User: What surface does this nanobody cover on mouse alpha-tocopherol transfer protein-like (Ttpal)?

Target: MSEESDSLRTSPSVASLSENELPLPPPDPPGYVCSLTEDLVTKAREELQEKPEWRLRDVQALRDMVRKEYPYLSTSLDDAFLLRFLRARKFDYDRALQLLVNYHGCRRSWPEVFSNLRPSALKDVLNSGFLTVLPHTDPRGCHVLCIRPDRWIPSNYPITENIRAVYLTLEKLIQSEETQVNGIVILADYKGVSLSKASHFGPFIAKKVIGILQDGFPIRIKAVHIVNEPRIFKGIFAIIKPFLKEKIANRFFLHGSDLNSLHTNLPRNILPKEYGGTAGELDTASWNAVLLASEEDFVKEFCQPMPACDNLLGQPLLPEGLISDAQCDDSMRAMKSQLYSCY

Starting nanobody: QVQLQESGGGLVQPGGSLRLSCAASGFTFSSYEMSWVRQAPGEGREWVSSISSSGRTIYYADSVKGRFTIARDNVKNTLYLLMDSLKSDDTAVYYCARGYDEESYYGMDVWGQGTQVTVSS

Structure prediction before any mutation:
Amino acid sequence: MSEESDSLRTSPSVASLSENELPLPPPDPPGYVCSLTEDLVTKAREELQEKPEWRLRDVQALRDMVRKEYPYLSTSLDDAFLLRFLRARKFDYDRALQLLVNYHGCRRSWPEVFSNLRPSALKDVLNSGFLTVLPHTDPRGCHVLCIRPDRWIPSNYPITENIRAVYLTLEKLIQSEETQVNGIVILADYKGVSLSKASHFGPFIAKKVIGILQDGFPIRIKAVHIVNEPRIFKGIFAIIKPFLKEKIANRFFLHGSDLNSLHTNLPRNILPKEYGGTAGELDTASWNAVLLASEEDFVKEFCQPMPACDNLLGQPLLPEGLISDAQCDDSMRAMKSQLYSCY
Amino acid sequence: QVQLQESGGGLVQPGGSLRLSCAASGFTFSSYEMSWVRQAPGEGREWVSSISSSGRTIYYADSVKGRFTIARDNVKNTLYLLMDSLKSDDTAVYYCARGYDEESYYGMDVWGQGTQVTVSS
Repeated sequence: MSEESDSLRTSPSVASLSENELPLPPPDPPGYVCSLTEDLVTKAREELQEKPEWRLRDVQALRDMVRKEYPYLSTSLDDAFLLRFLRARKFDYDRALQLLVNYHGCRRSWPEVFSNLRPSALKDVLNSGFLTVLPHTDPRGCHVLCIRPDRWIPSNYPITENIRAVYLTLEKLIQSEETQVNGIVILADYKGVSLSKASHFGPFIAKKVIGILQDGFPIRIKAVHIVNEPRIFKGIFAIIKPFLKEKIANRFFLHGSDLNSLHTNLPRNILPKEYGGTAGELDTASWNAVLLASEEDFVKEFCQPMPACDNLLGQPLLPEGLISDAQCDDSMRAMKSQLYSCY
Repeated sequence: QVQLQESGGGLVQPGGSLRLSCAASGFTFSSYEMSWVRQAPGEGREWVSSISSSGRTIYYADSVKGRFTIARDNVKNTLYLLMDSLKSDDTAVYYCARGYDEESYYGMDVWGQGTQVTVSS
């Protein structure tokens, strides 16, 4: 990675491209300042192919591809924002670009979930305790996202509010460079989940949620730990399994009621008492406060009206619009064709 | 056949040292994260340490940090645990375990038979 700093990003030749064929792009945003420790730089190099000496060159390459291939896509071009997508795809430019396009396409095609996505719009879910982030990371630095379906009462709010709260939380978590490199771990407590409650998460919704997590969101999910699963869980898992990539499916670990199995993976000192840990009682209020403190940032970034229609033409829709890694080239060609047919 | 075989356990005085070895066979050792996990009498398994496929990224449980050193030799297909300043609380069966993939996998799909470490009080 070339050594491009904030001061170097004022270079006229890179930031002020004059495009006779396309609308003038916005000026380059302020330069990136890396907050990774030396250990995280080593991990990013080893696991993500992130080379600090080439990092800003790689970000510029992705930016140039967005400007050339999707000139009317409404997206941030900030170094820090684009870097999330490079990290999620191990610095493969084509796959990172496809992830970025899918990220925006998903948000446009599912307004029931992504419209007005801000903490204050989700107080019912936040107050229910359906999800939280544990206050301590695991030994590998992963935040632990704790999901408790038993806390959801379907007559109080629809399942889409739970889905909105998950994506709100993921958006907050991926702002951390540590999380971009380390990923997250999910701890899902299925105690008390009935067939009636599970039926709300049918194949249609499961396909959308899983497709976005795998191909439309720049996050690395390292493991999904299931505890207290009822006997019906095998049926629930059978509904979602066809939508999981094999690599992700292999990261599901079912512990039942035997928390010793869980503790091999998540040490007791980071777990609350409810899961056999020593970190005190489960605290949902602290994460809710973190989200609510970010209200203005969420409103500014995610609750604005969509840009003019000339920025939206050619965007793919879910699930036909989601492009898996295996289908990247074909979907990219279709996207470009739609964009050019507008002109 | 994929196998992991531990050795080097034994009886040691408090404050003493031991070196555990785990010989790997039947798979490409250099492609996997490797871990040590221990089980004290009457207790569940406790994760001790993990090392990435290249050996460059290393993690320790708080209970052993500063006293134990994990290492690997990808030429000899061998995982090591150097245990110093041993305490009675370190008494356990120590297992070598293979991770699922090289991206810091939490689950362990192949386990050794274990080697007994006893720190006499």

Model: The site spans helices, strands and loops. It mixes basic target residues (K90, R140, K222, K247) with acidic ones (E46, E47, D138), nonpolar ones (V185, A223, F253) and the polar T264 and N265. Numbering is sequential along each chain, not by an antibody scheme. Every structure and outcome here is computed, with no experimental confirmation.

User: Is the binder mutant R56S, E102T, S104T beneficial, detrimental or neutral?

Model: Detrimental, by prediction, so the starting design stays. The mutations remove a positive charge from CDR2 and a negative one from CDR3, and add a methyl group at 104. Neither version can be placed reliably on the target, so contacts cannot explain the drop.

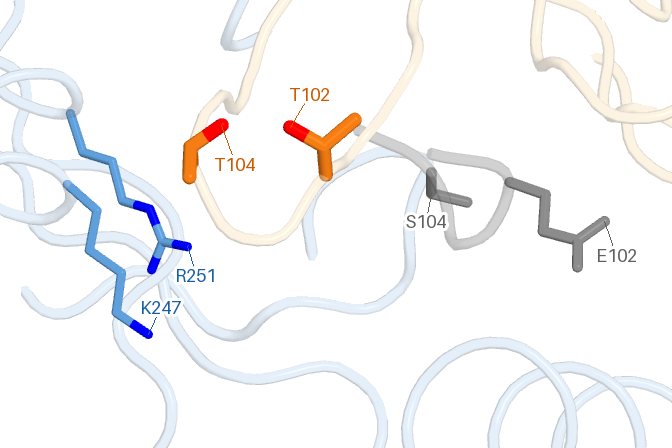
S104T and E102T near target K247 and R251, with the old binder laid onto the new pose, old side chains gray, new ones orange and target residues blue. Throughout, dashed lines are the polar contacts of just the one model drawn; a bond that most other predictions lack is treated as absent in the text.

User: Is the M108Y mutant, changed in CDR3, predicted to bind less well than the start?

Model: No, better binding is predicted, and this becomes the best design so far. The nanobody now takes a well-defined position, with its Y108 against target T264. The rigid ring may offer a better packing surface than flexible methionine.

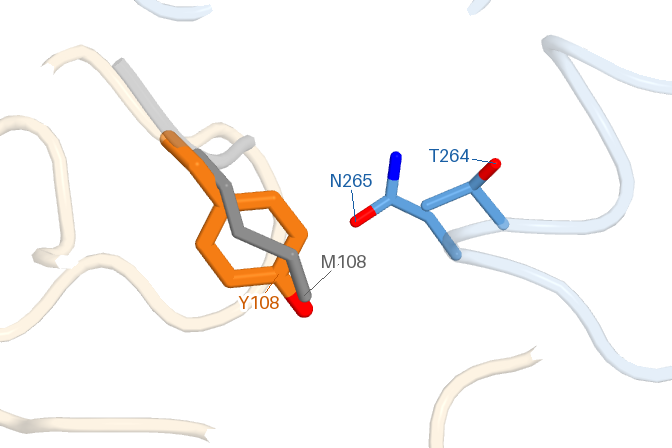
M108Y beside target T264 and N265.

User: Are R56S, Y106F and Y108M together tolerated without loss of modelled affinity?

Model: No, predicted affinity is lost. Binder R56 gives up its salt bridge to target E46, and M108 makes no lasting contact where tyrosine meets target T264. Binder Y106 hydrogen-bonds to target D138; phenylalanine lacks the hydroxyl for that bond and also loses packing against target V185, K222, A223 and L266. The hydroxyl may seat the ring, though its effect is not isolated.

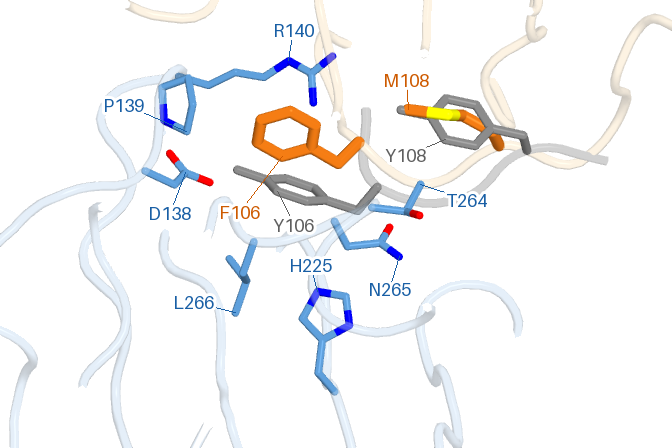
Y106F and Y108M with target residues including D138, R140, T264 and N265.

User: Say what R56S, Y105W and Y108M do to the interaction.

Model: They are predicted to loosen it. Binder Y105 hydrogen-bonds to target E47 and lies against target R140 and K222, whereas tryptophan keeps only K222. Binder E103 also loses its salt bridges to target R220 and K222, so the larger ring may disturb the loop. Meanwhile, S56 replaces the salt bridge to target E46 with a hydrogen bond, and M108 only grazes target T264.

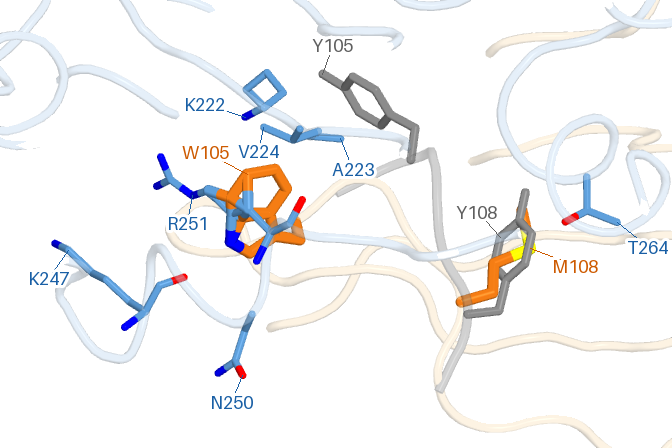
Y105W and Y108M near target K222, R251 and T264, with the old binder laid onto the new pose.

User: Are E33S, R56S and Y108M expected to let the binder engage the target more strongly?

Model: Yes, slightly more strongly in the prediction, and all three carry forward. In CDR1, S33 abandons glutamate's salt bridge to target R140, and binder S50 loses its hydrogen bond to that arginine. However, S56 hydrogen-bonds to target E46, M108 still rests on target T264, and binder E103 gains packing against target E47. A salt bridge does not always repay the cost of stripping water from its charges, which may apply here.

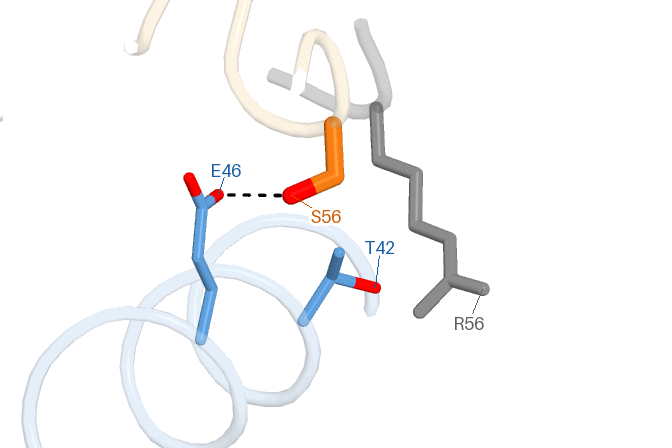
R56S beside target T42 and E46.

User: Choose one label for S33E with S104G: beneficial, detrimental or neutral.

Model: Detrimental, with a large predicted loss and no dependable binding position. In the best design so far, S33 has no lasting contact and S104 only brushes target K222 and R251, so their contacts explain little. Glycine may make CDR3 too flexible, but the restored glutamate could contribute.

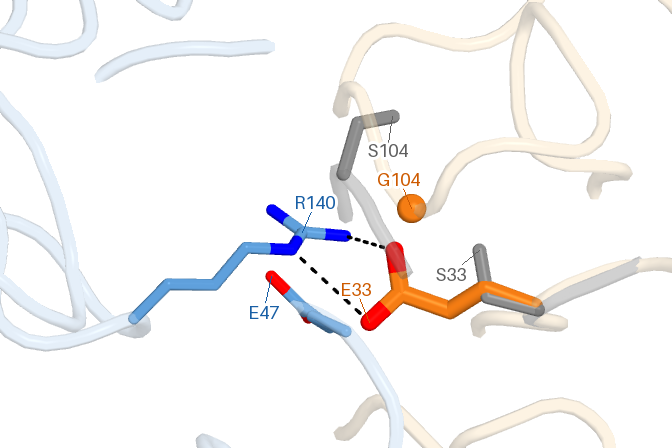
S104G and S33E near target E47 and R140, with the old binder laid onto the new pose.

User: Is the Y105D, Y106M mutant expected to bind less well?

Model: Yes, much weaker binding is predicted, and the nanobody's placement becomes uncertain. Binder Y105 and Y106 hydrogen-bond to target E47 and D138, respectively, and both lie against target R140. Aspartate could repel that glutamate, while methionine offers neither ring nor hydroxyl. The tyrosine pair seems to anchor the loop.

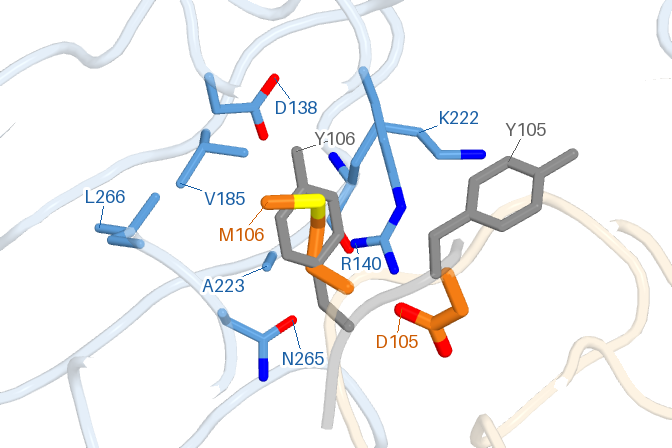
Y106M and Y105D with target residues including D138, R140, V185 and K222.

User: Is the combination S33E, E102S, S104G tolerated?

Model: No, computed affinity falls. Binder E33 regains its salt bridge to target R140, but S102 cannot keep glutamate's bridge to target K90. G104 only skims target R140, and binder Y105 loses its hydrogen bond to target E47. The CDR3 losses appear to outweigh the recovered charge pair.

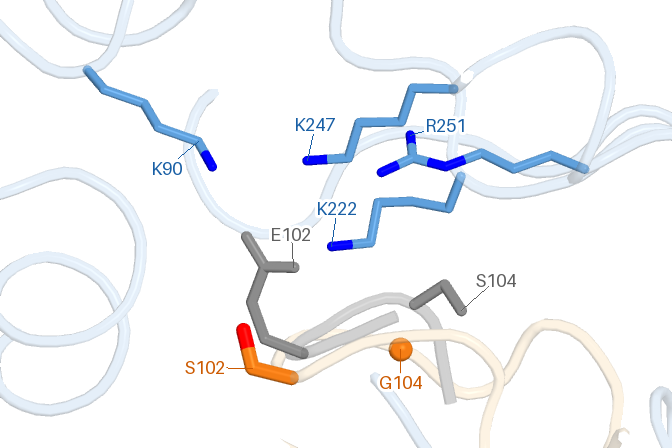
S104G and E102S near target K90, K222, K247 and R251.

User: What does T57S, in CDR2, do to the interaction?

Model: Nothing notable; the modelled interaction holds, and T57 stays. Threonine hydrogen-bonds to target E46, while serine only brushes target K43 and E47. Binder Y105 also loses its bond to target E47, but binder Y59 gains packing on target P139, which may compensate.

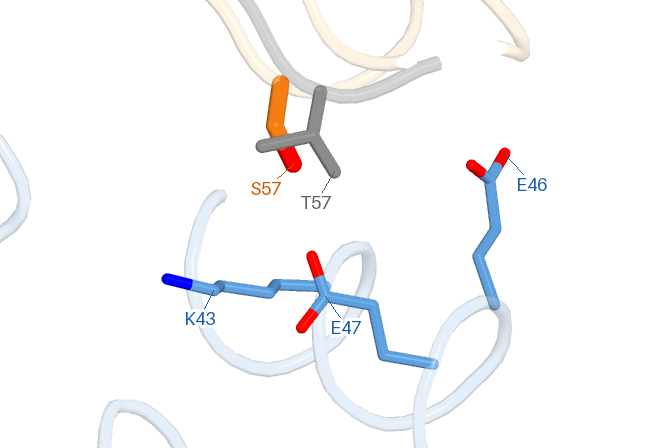
T57S beside target K43, E46 and E47.

User: Is M108Y with V110Y expected to let the binder engage more strongly?

Model: Yes, far more strongly by prediction, making this the best design so far. Where M108 rests on target T264, Y108 lies against target N265 and hydrogen-bonds to it. Binder framework residues R45 and W47 gain backbone hydrogen bonds with target T264, and binder Y106 reaches target F253, although binder G107 and W111 lose contacts. Position 110 has no lasting target contact before or after, so any contribution is probably indirect, perhaps through the shape of CDR3.

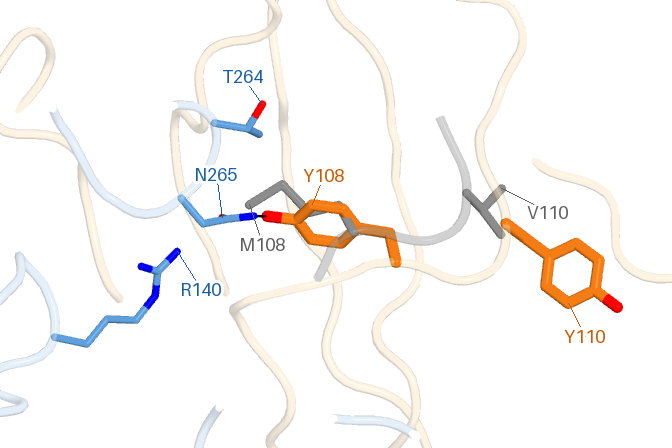
M108Y and V110Y with target R140, T264 and N265.

User: Which label fits S50V with A61V: beneficial, detrimental or neutral?

Model: Neutral in the prediction, and neither is kept. Binder position 50 hardly meets target R140 with either side chain, and framework position 61 stays off the target. Elsewhere, new packing by binder Y105 and Y106 may offset losses such as the salt bridge from binder D101 to target R251.

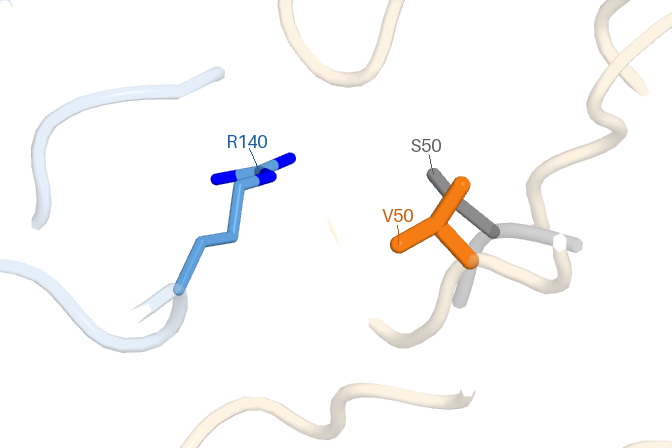
S50V beside target R140.

User: Is the S33E, Y108F mutant predicted to bind less well than the best design so far?

Model: Yes, far weaker binding is expected. Without the hydroxyl, F108 loses the hydrogen bond to target N265 and shifts onto T264. Binder W47 loses its backbone bond to that threonine, and binder E102 its salt bridge to target K90, even as E33 pairs with target R140 again. Either mutation, or both, could be responsible.

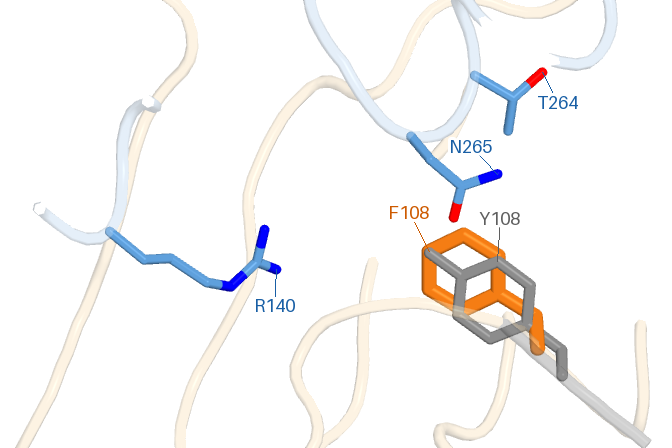
Y108F with target R140, T264 and N265.

User: Are S53W, A61V and R98K tolerated without loss of predicted affinity?

Model: No, modelled affinity drops. None of these positions holds a target contact before or after, so the cause looks indirect. Binder E103 loses its salt bridge to target K222, binder Y106 leaves target F253, and contacts around target N265 rearrange.

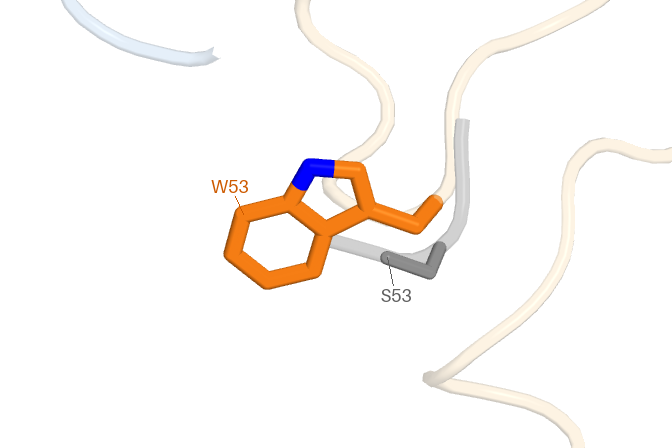
S53W, with no target residue close enough to draw.

User: Say what S53W with S56G does to the interaction.

Model: It loosens the predicted interaction. The bulky W53 only grazes target E46. Binder S56 both hydrogen-bonds to that glutamate and nestles against it, whereas glycine offers just a backbone bond. Farther away, CDR3 loses contacts with target N250, K247 and F253, suggesting that the CDR2 changes shift the wider fit.

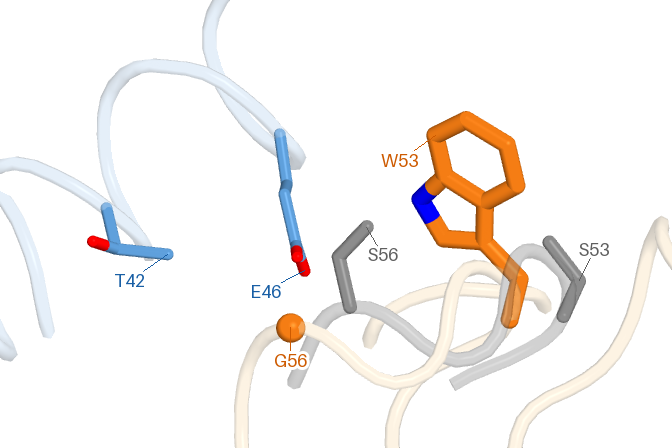
S56G and S53W beside target T42 and E46.

User: Which design is best overall?

Model: The one carrying E33S, R56S, M108Y and V110Y. It is predicted to bind far better than the start, with a confidently modelled interface.

Its sequence: QVQLQESGGGLVQPGGSLRLSCAASGFTFSSYSMSWVRQAPGEGREWVSSISSSGSTIYYADSVKGRFTIARDNVKNTLYLLMDSLKSDDTAVYYCARGYDEESYYGYDYWGQGTQVTVSS

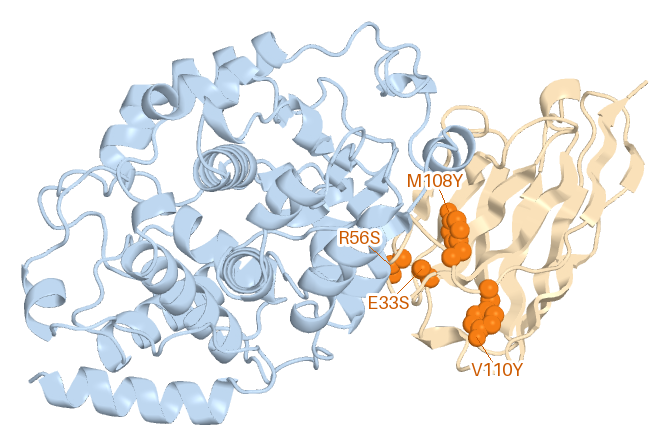
The whole final complex, with the target pale blue, the binder pale orange and side chains that differ from the start as orange spheres.

User: What does this target want from a binder?

Model: The predictions favor CDR3 tyrosines at 105, 106 and 108, whose rings provide packing while they hydrogen-bond to target E47, D138 and N265, respectively. Binder Y100 adds packing on target N250 and F253, and tyrosine at 110 accompanies the large gain without a steady contact of its own. They also favor acidic side chains at binder 101 to 103, facing target K90, R220, K222, K247 and R251.

In CDR2, small hydroxyl-bearing residues at 52, 54, 56 and 57 surround target E46, with serine tolerated at 57. Binder framework R45 and W47 hold target T264 through backbone hydrogen bonds.

The predictions disfavor replacing the final design's tyrosines at 105, 106 or 108, removing the charge at 102, or introducing glycine at 56 or 104, tryptophan at 53 or glutamate at 33, despite its salt bridge. Each caution comes from combined mutations, so the individual costs remain uncertain.